A nanobody against an HD domain protein from Syntrophorhabdus

The nanobody covers a patch of this HD domain protein where a loop bearing proline and histidine lies near helices rich in methionine, leucine and aromatic side chains. Structures and outcomes here are all computed, with each effect judged from a predicted interface and nothing measured in a laboratory.

Target sequence: MMRRGIGTYRLNRTESRIFRLARPYLQVRDNELHAQNAVEFALKLLTFYDAERAVVIPAMILHDVGWSRVSEEITRKASRPHGDRQLARVHEAEGVKIGRKILEEVGYDEIRTAEILAIIDGHDTRDETLSINDRIVKDSDKLTRFAKNFWFWTGQLPMEPEELAGTLEGMIDQWFFLPESKEMARVEIARRRLEMDNRDVAPK

Starting nanobody: EVQLVESGGGLVQAGGSLGLSCSASGLTVSKFPTGWYRQAPGKQREFVARIWPGGATEYADTVKGRFTISRDNAKNTVYLQMNSLKPEDTAVYYCSSGLDMSFSYWGQGTLVTVSS

Predicted complex (target, then binder):
């Protein structure tokens, strides 16, 4: 099976072990692919900012594991545009529990574990950022919406691709914390538009 | 600086009709999915209706056939026409606009009370 995007992993041994332990919890909502894309964006952002990889990458791997503990009905409601933030809190709280278990299993540093779990807690619902590490995690998660293989682009929204591109572009300046995240988002939009121009009309 | 302001709430007898408006500033409603949620006392907030940038609409099963969402792009306003109202429609109605749960704006809400 061909994975979307260049899911090239330059994960170190500990990060790879965290990913393997997380994988069973990532089998809903295409979350394994989502986590891979989020990690790729985070690795790029780490080249621009003085942030701690040992916090950022485990947080990216683990941030959505909590969806595995949420009922299908709750997940559907929380994933809709204008999703219910109280329902989203459930996946964050469950993600903290699962994340703690995984990080303890690998013997991860206790101080870094506490920071990773604080980042996971509220990664979708907390507007303020805790640190440069948290800013990268939040921005990398947001950048995944711009990737070609994110479900927004699969025809599941009742939006034409150019309408979606315009909507996402209009969010960039208010949604992202870091200047490089904004530039990366603009590059992704440009790629999506080129794909529309360079082939037959995409299936609806 | 984005503001969504609901208006049109009030008291209405069962079987009656009421129209709600959501006026937006700092945000162009035709560029985002925009719609209505409601929260009854002691209950969780629930989806009511949504209109998409291209004009497609969605409704909760409990309101289909009775409620109609519409949009006036020139006035930057979204409307909810509520007909055949029932006591169980009693709730605070909220306007919301955004594409993702982490990028959404909400109004302060307008109370609709349907008397039996």
């Amino acid at each position: 099976m061909m994975r979307r995007g260049i899911g090239t992993y330059r994960l170190n041994r500990t990060e790879s072990r965290i990913f393997r332990l997380a994988r069973p919890y990532l089998q809903v909502r295409d979350n394994e692919l989502h986590a891979q894309n989020a990690v790729e964006f985070a690795l790029k952002l780490l080249t621009f900012y003085d942030a701690e990889r040992a916090v950022v990458i485990p947080a990216m791997i683990l941030h959505d594991v909590g969806w595995s503990r949420v009922s299908e009905e709750i997940t559907r409601k929380a994933s809709r545009p204008h999703g219910d933030r109280q329902l989203a809190r459930v996946h964050e709280a469950e993600g903290v529990k699962i994340g703690r278990k995984i990080l303890e299993e690998v013997g991860y540093d206790e101080i870094r574990t506490a920071e990773i779990l604080a980042i996971i807690d509220g990664h979708d619902t907390r507007d303020e950022t805790l640190s440069i590490n948290d800013r990268i995690v939040k921005d990398s998660d947001k950048l995944t919406r711009f990737a070609k293989n994110f479900w927004f682009w699969t025809g599941q929204l009742p939006m034409e691709p150019e309408e979606l591109a315009g909507t996402l572009e209009g969010m960039i300046d208010q949604w992202f914390f870091l200047p490089e995240s904004k530039e990366m988002a603009r590059v992704e939009i440009a790629r999506r538009r080129l794909e529309m121009d360079n082939r037959d009309v995409a299936p609806k | 600086e984005v503001q969504l302001v609901e208006s049109g709430g009030g008291l209405v007898q069962a079987g009656g009709s009421l129209g709600l408006s959501c006026s937006a500033s700092g945000l162009t409603v035709s560029k985002f999915p925009t719609g209505w949620y409601r929260q009854a006392p002691g209950k969780q907030r629930e989806f009511v209706a949504r209109i998409w940038p291209g004009g497609a609409t969605e409704y909760a099963d409990t309101v289909k056939g009775r409620f109609t969402i519409s949009r006036d792009n020139a006035k930057n306003t979204v409307y909810l026409q509520m007909n055949s109202l029932k006591p169980e429609d009693t709730a605070v109605y909220y306007c919301s606009s955004g594409l993702d749960m982490s990028f959404s704006y909400w109004g302060q809400g307008t109370l609709v009370t349907v008397s039996s």

Numbering is sequential along each chain, rather than by an antibody scheme. Every replacement is in the binder, and each variant is built on and compared with the current lead, initially the starting design.

What do G98D and F103L do together in CDR3? The variant is predicted to bind far worse. In the lead, Gly98 hydrogen-bonds through its backbone to the target's His82, and Phe103 rests against the target's Met171, Gln174 and Trp175. The variant has no reliable modelled arrangement, so crowding by aspartate and loss of the aromatic ring both remain possible causes.

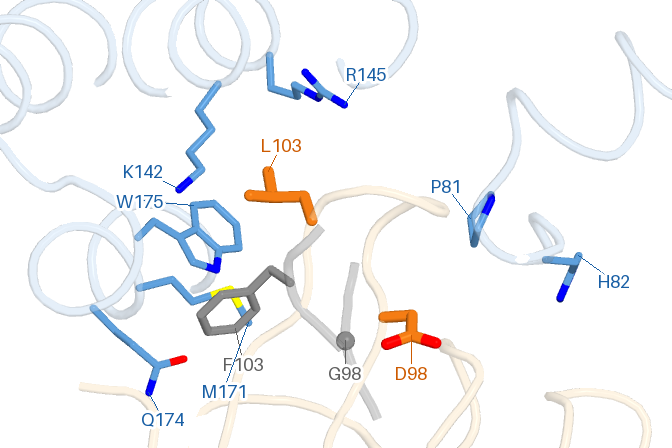
G98D and F103L near target His82, Met171 and Trp175, with old side chains gray, new ones orange and target residues blue. Only one of the repeated predictions is pictured each time, with dashes for its possible hydrogen bonds; a bond that most other predictions lack is treated as absent in the text.

How does F32Q fare in CDR1? Computed binding goes down. Phe32 lies against the target's Thr167 and Met171, whereas glutamine only grazes Thr167, and the binder's Leu99 also loses Met171. A polar amide seems a poor substitute for a ring on this largely nonpolar surface.

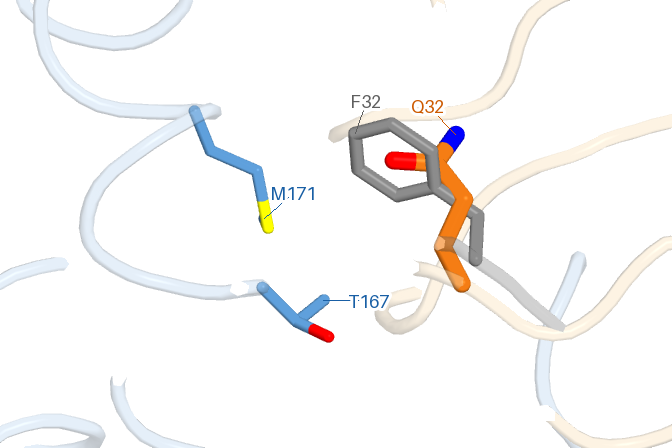
F32Q beside target Thr167 and Met171.

What happens when F103L is paired with T34S in CDR1? This variant ranks far lower. Position 34 only brushes the target's His82 with either side chain. Leu103 keeps the target's Met171 and Trp175 but loses Gln174, and the binder's Ser102 loses a hydrogen bond to Trp175. Both variants containing F103L fare badly, which suggests that the ring matters, though neither isolates it.

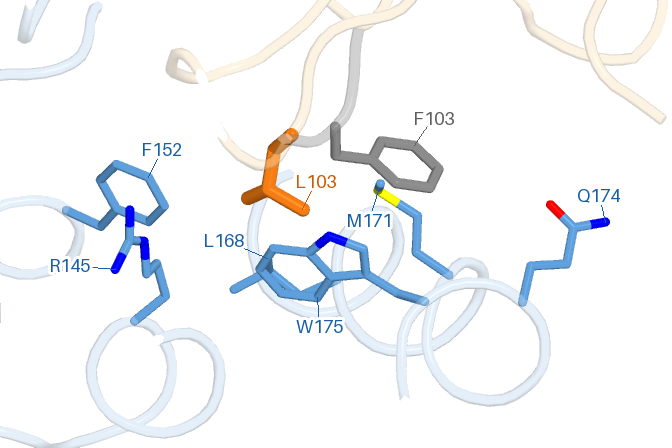
F103L beside target Met171, Gln174 and Trp175.

What is the effect of S97N and S102F in CDR3? The variant is expected to be a much weaker binder. Position 97 remains at the fringe of the target's His82. Phe102 trades serine's hydrogen bonds to the target's Trp175 for packing against that residue and the charged Asp124, Asp141, Lys142 and Arg145. A ring may suit these polar surroundings poorly, although S97N could contribute.

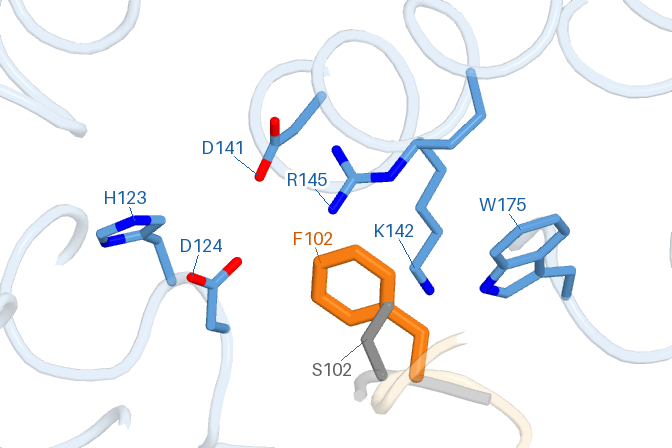
S102F among target Asp124, Asp141, Lys142, Arg145 and Trp175.

How does the design respond to W52K in CDR2 with L99M in CDR3? Computed binding falls sharply. Trp52 normally covers the target's Pro81, Leu157, Pro158 and Met159, while Leu99 nestles against its Phe152, Thr167, Leu168 and Met171. No dependable complex emerges. Putting charged lysine on a hydrophobic patch is a plausible cause, but methionine's share is unknown.

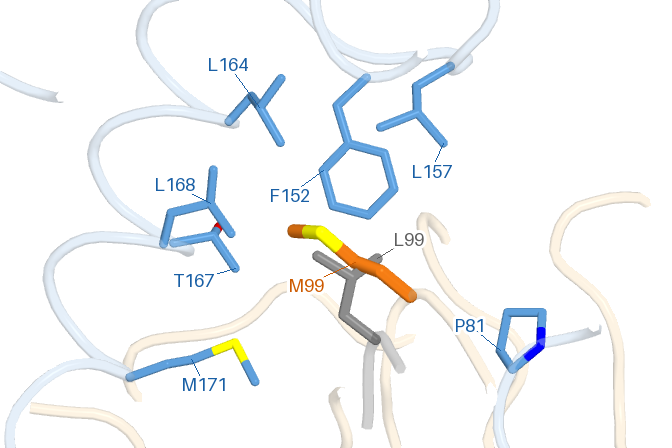
L99M near target Phe152, Thr167, Leu168 and Met171.

What comes of V29I in CDR1 with S96A in CDR3? The variant is predicted to bind better and becomes the current lead. Position 29 has no consistent contact either way, and alanine sits against the target's His82 as serine does. The binder's Arg50 is no longer close to the like-charged target Arg80, but also loses its hydrogen bond to the target's Pro81 backbone. Reduced repulsion may help, though neither replacement can be credited alone.

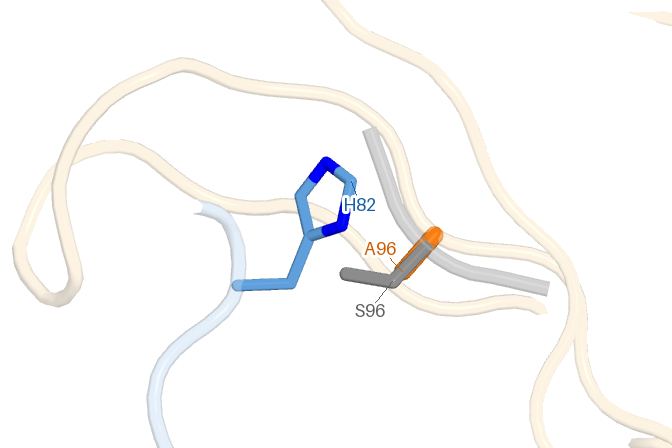
S96A beside target His82.

What does K31I do in CDR1? Computed binding goes up, making this the current lead. Both residues hydrogen-bond to the target's Thr167 through their backbone, so the explanation may lie elsewhere. The binder's Asp100 gains a backbone hydrogen bond with the target's Pro81, and Ser104 settles against the target's His82, while the binder's Tyr37 and Tyr105 lose hydrogen bonds. The gain may reflect a small resettling of the interface.

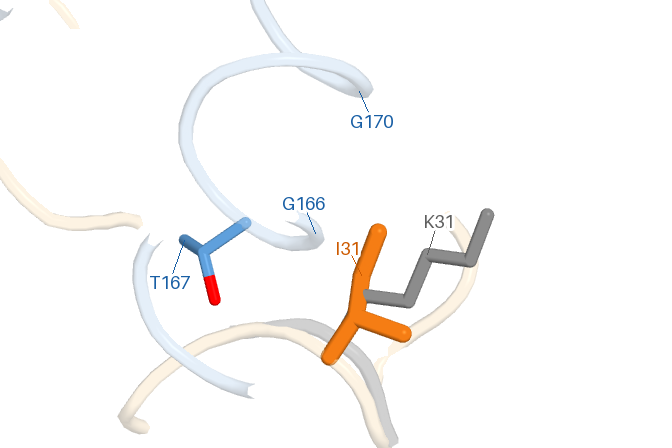
K31I near target Gly166, Thr167 and Gly170.

How do P53G in CDR2 and Y105F in CDR3 fare together? The variant ranks lower. Pro53's packing on the target's Met159 gives way to backbone hydrogen bonds from the binder's Gly53 and Gly54 to the target's Glu163. Position 105 loses its faint contact with the target's Gln174. The new bonds may not repay the lost packing and glycine's added flexibility.

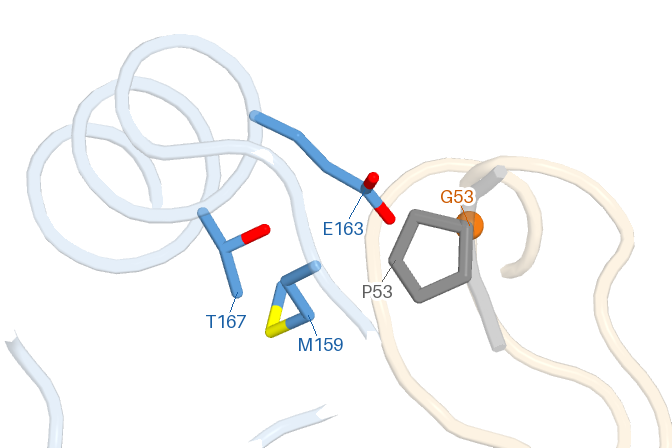
P53G near target Met159, Glu163 and Thr167.

What about E58F in CDR2 with G98N in CDR3? This variant is predicted to bind far worse and cannot be placed on the target with confidence. Glu58 has no stable contact to lose, whereas Gly98 bonds to the target's His82. Both variants that give position 98 a side chain rank far lower, hinting at tight space, though each carries another replacement.

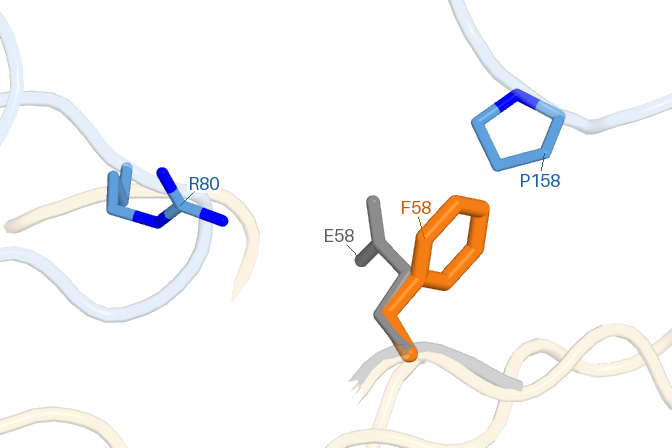
E58F near target Arg80 and Pro158, with the variant laid onto the earlier design's pose.

What follows from D100F in CDR3? Computed binding is about unchanged, and the lead stays. Aspartate forms a salt bridge with the target's Arg145 and a backbone bond with its Pro81. Phenylalanine instead packs against the target's Arg145, Phe150, Leu168, Met171 and Trp175, while the binder's Leu99 loses Phe152 and Leu168. The new hydrophobic contact appears to offset these losses.

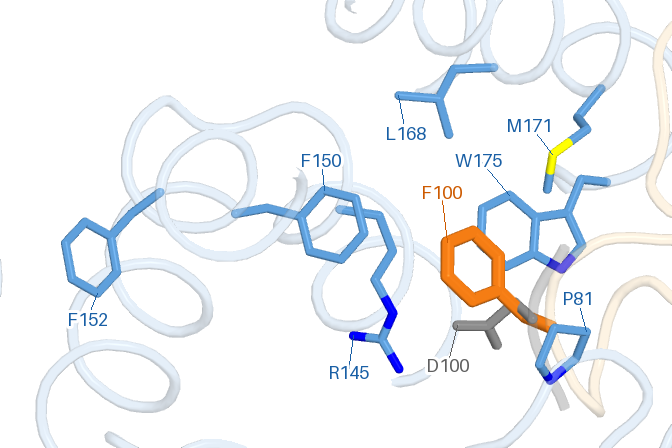
D100F among target Arg145, Phe150, Leu168, Met171 and Trp175.

Where does I31R in CDR1 with W52F in CDR2 leave the design? It ranks about level with the lead and is not kept. Arg31 retains the backbone bond to the target's Thr167, adds a hydrogen bond to its Gly166 and touches Gly170. Phe52 holds the target's Pro81, Pro158 and Met159 but loses Leu157. A smaller ring seems tolerable, although gains such as a salt bridge from the binder's Glu58 to the target's Arg80 could mask a cost.

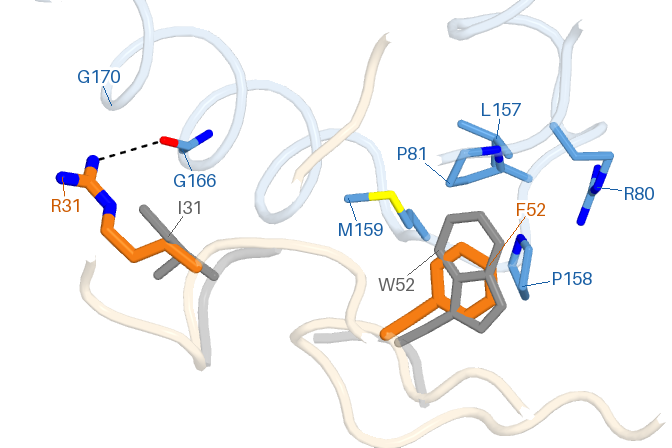
I31R and W52F near target Gly166, Gly170, Pro81, Pro158 and Met159.

What do G35N in CDR1 and L99W in CDR3 produce? The result is expected to be a far weaker binder. Asn35 only skims the target's Pro81 and His82. Trp99 gains the target's Met159 and a backbone bond with His82 but loses Leu168, and the binder's Ala96, Asp100 and Ser102 all give up contacts. The bulky ring may displace CDR3, though asparagine could also interfere.

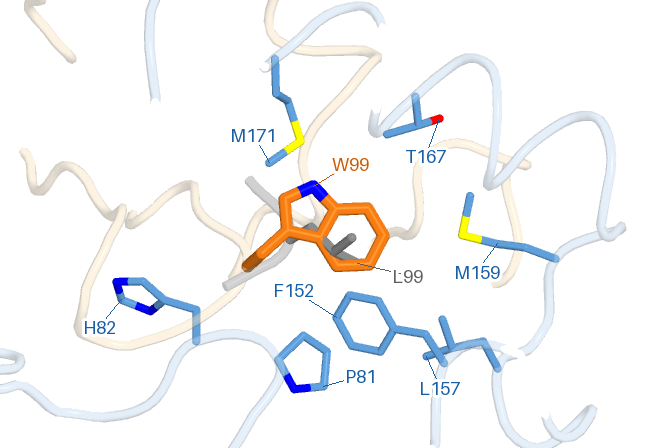
L99W near target His82, Phe152, Met159 and Met171.

How does R50L fare in CDR2? Predicted binding stays much the same, so the lead is unchanged. Leucine keeps arginine's contact with the target's Pro81 but loses His82. The binder's framework Phe47 now meets the target's Arg80, while Leu99 loses the target's Leu168 and Met171. The positive charge appears dispensable, but removing it this way brings no net benefit.

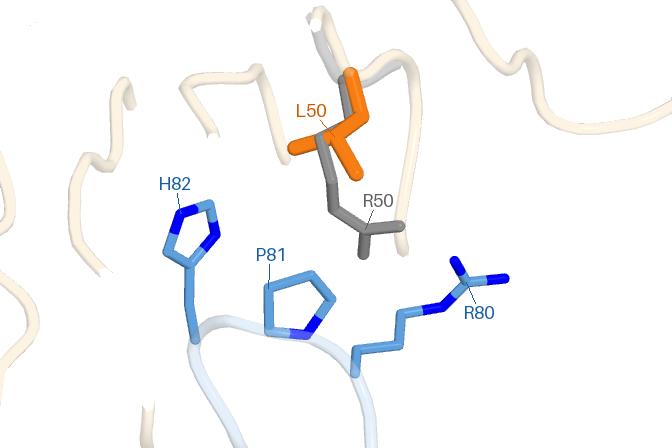
R50L beside target Arg80, Pro81 and His82.

What is the effect of P33W in CDR1? Computed binding drops steeply. Pro33 fits against the target's Pro81 and makes a backbone hydrogen bond to its His82. With tryptophan there is no trustworthy modelled complex, probably because the large ring cannot fit so close to the target's loop.

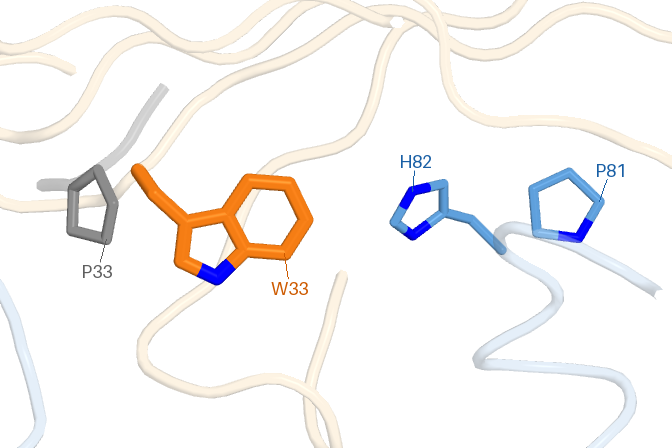
P33W beside target Pro81 and His82.

What happens with R50T in CDR2 and M101V in CDR3? The variant ranks higher and becomes the current lead. Thr50 makes only glancing contact with the target's Pro81 and His82. Val101 keeps methionine's contacts with the target's Gly83 and Asp124, gives up Ala88 and Thr125, and gains packing and a backbone hydrogen bond with Arg85. The binder's Phe47 again reaches the target's Arg80. Shorter side chains may seat the loop better, but their contributions cannot be separated.

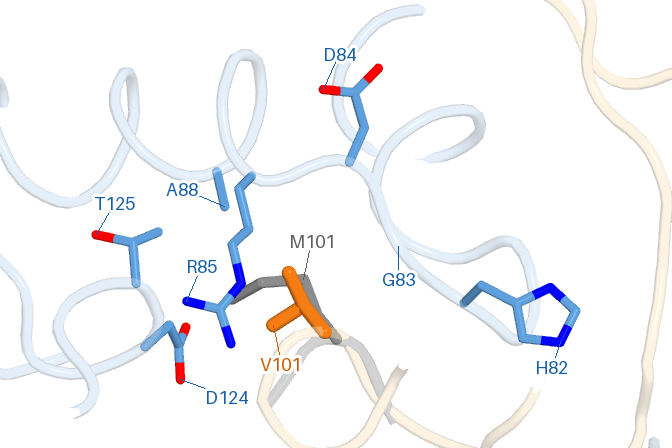
M101V near target Gly83, Arg85 and Asp124.

How does L99D fare in CDR3? It is predicted to bind far worse, with no reliable placement on the target. The lead's Leu99 sits among the target's Pro81, Phe152, Thr167 and Met171. Burying a carboxylate in this mostly hydrophobic pocket would probably cost both packing and contact with water.

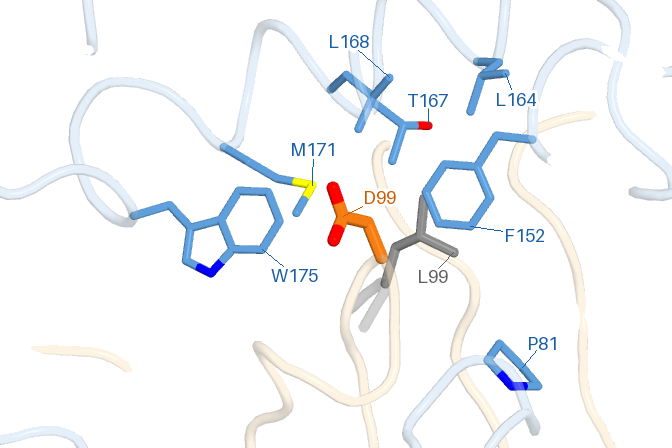
L99D near target Pro81, Phe152, Thr167 and Met171, with the variant laid onto the earlier design's pose.

The best design overall carries V29I, K31I, R50T, S96A and M101V. It ranks far above the start, and its interface is predicted with confidence.

Final nanobody: EVQLVESGGGLVQAGGSLGLSCSASGLTISIFPTGWYRQAPGKQREFVATIWPGGATEYADTVKGRFTISRDNAKNTVYLQMNSLKPEDTAVYYCASGLDVSFSYWGQGTLVTVSS

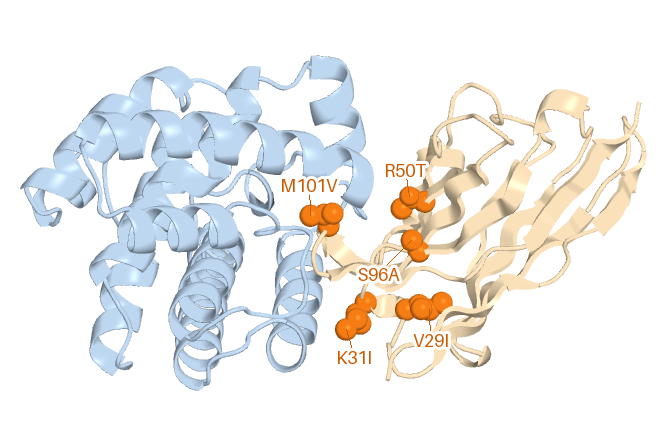
The whole final complex, with the target pale blue, the binder pale orange and side chains that differ from the start as orange spheres.

For this target, the predictions favor compact binder residues around its Pro81 and His82 loop: Pro33, probably Gly98, and the combinations that bring in Ala96, Thr50 and Val101. Against the target's hydrophobic surface they favor Phe32 and Leu99 and, on evidence from paired replacements, Phe103, Pro53 and an aromatic ring at 52. Small, polar Ser102 appears to suit the target's Trp175. Binder position 31 ranks higher with isoleucine than lysine, while position 100 accepts either a salt bridge or aromatic packing. The predictions argue against bulk at 33, a polar amide at 32 and negative charge at 99, and less certainly against any side chain at 98, lysine at 52 or large rings at 99 and 102.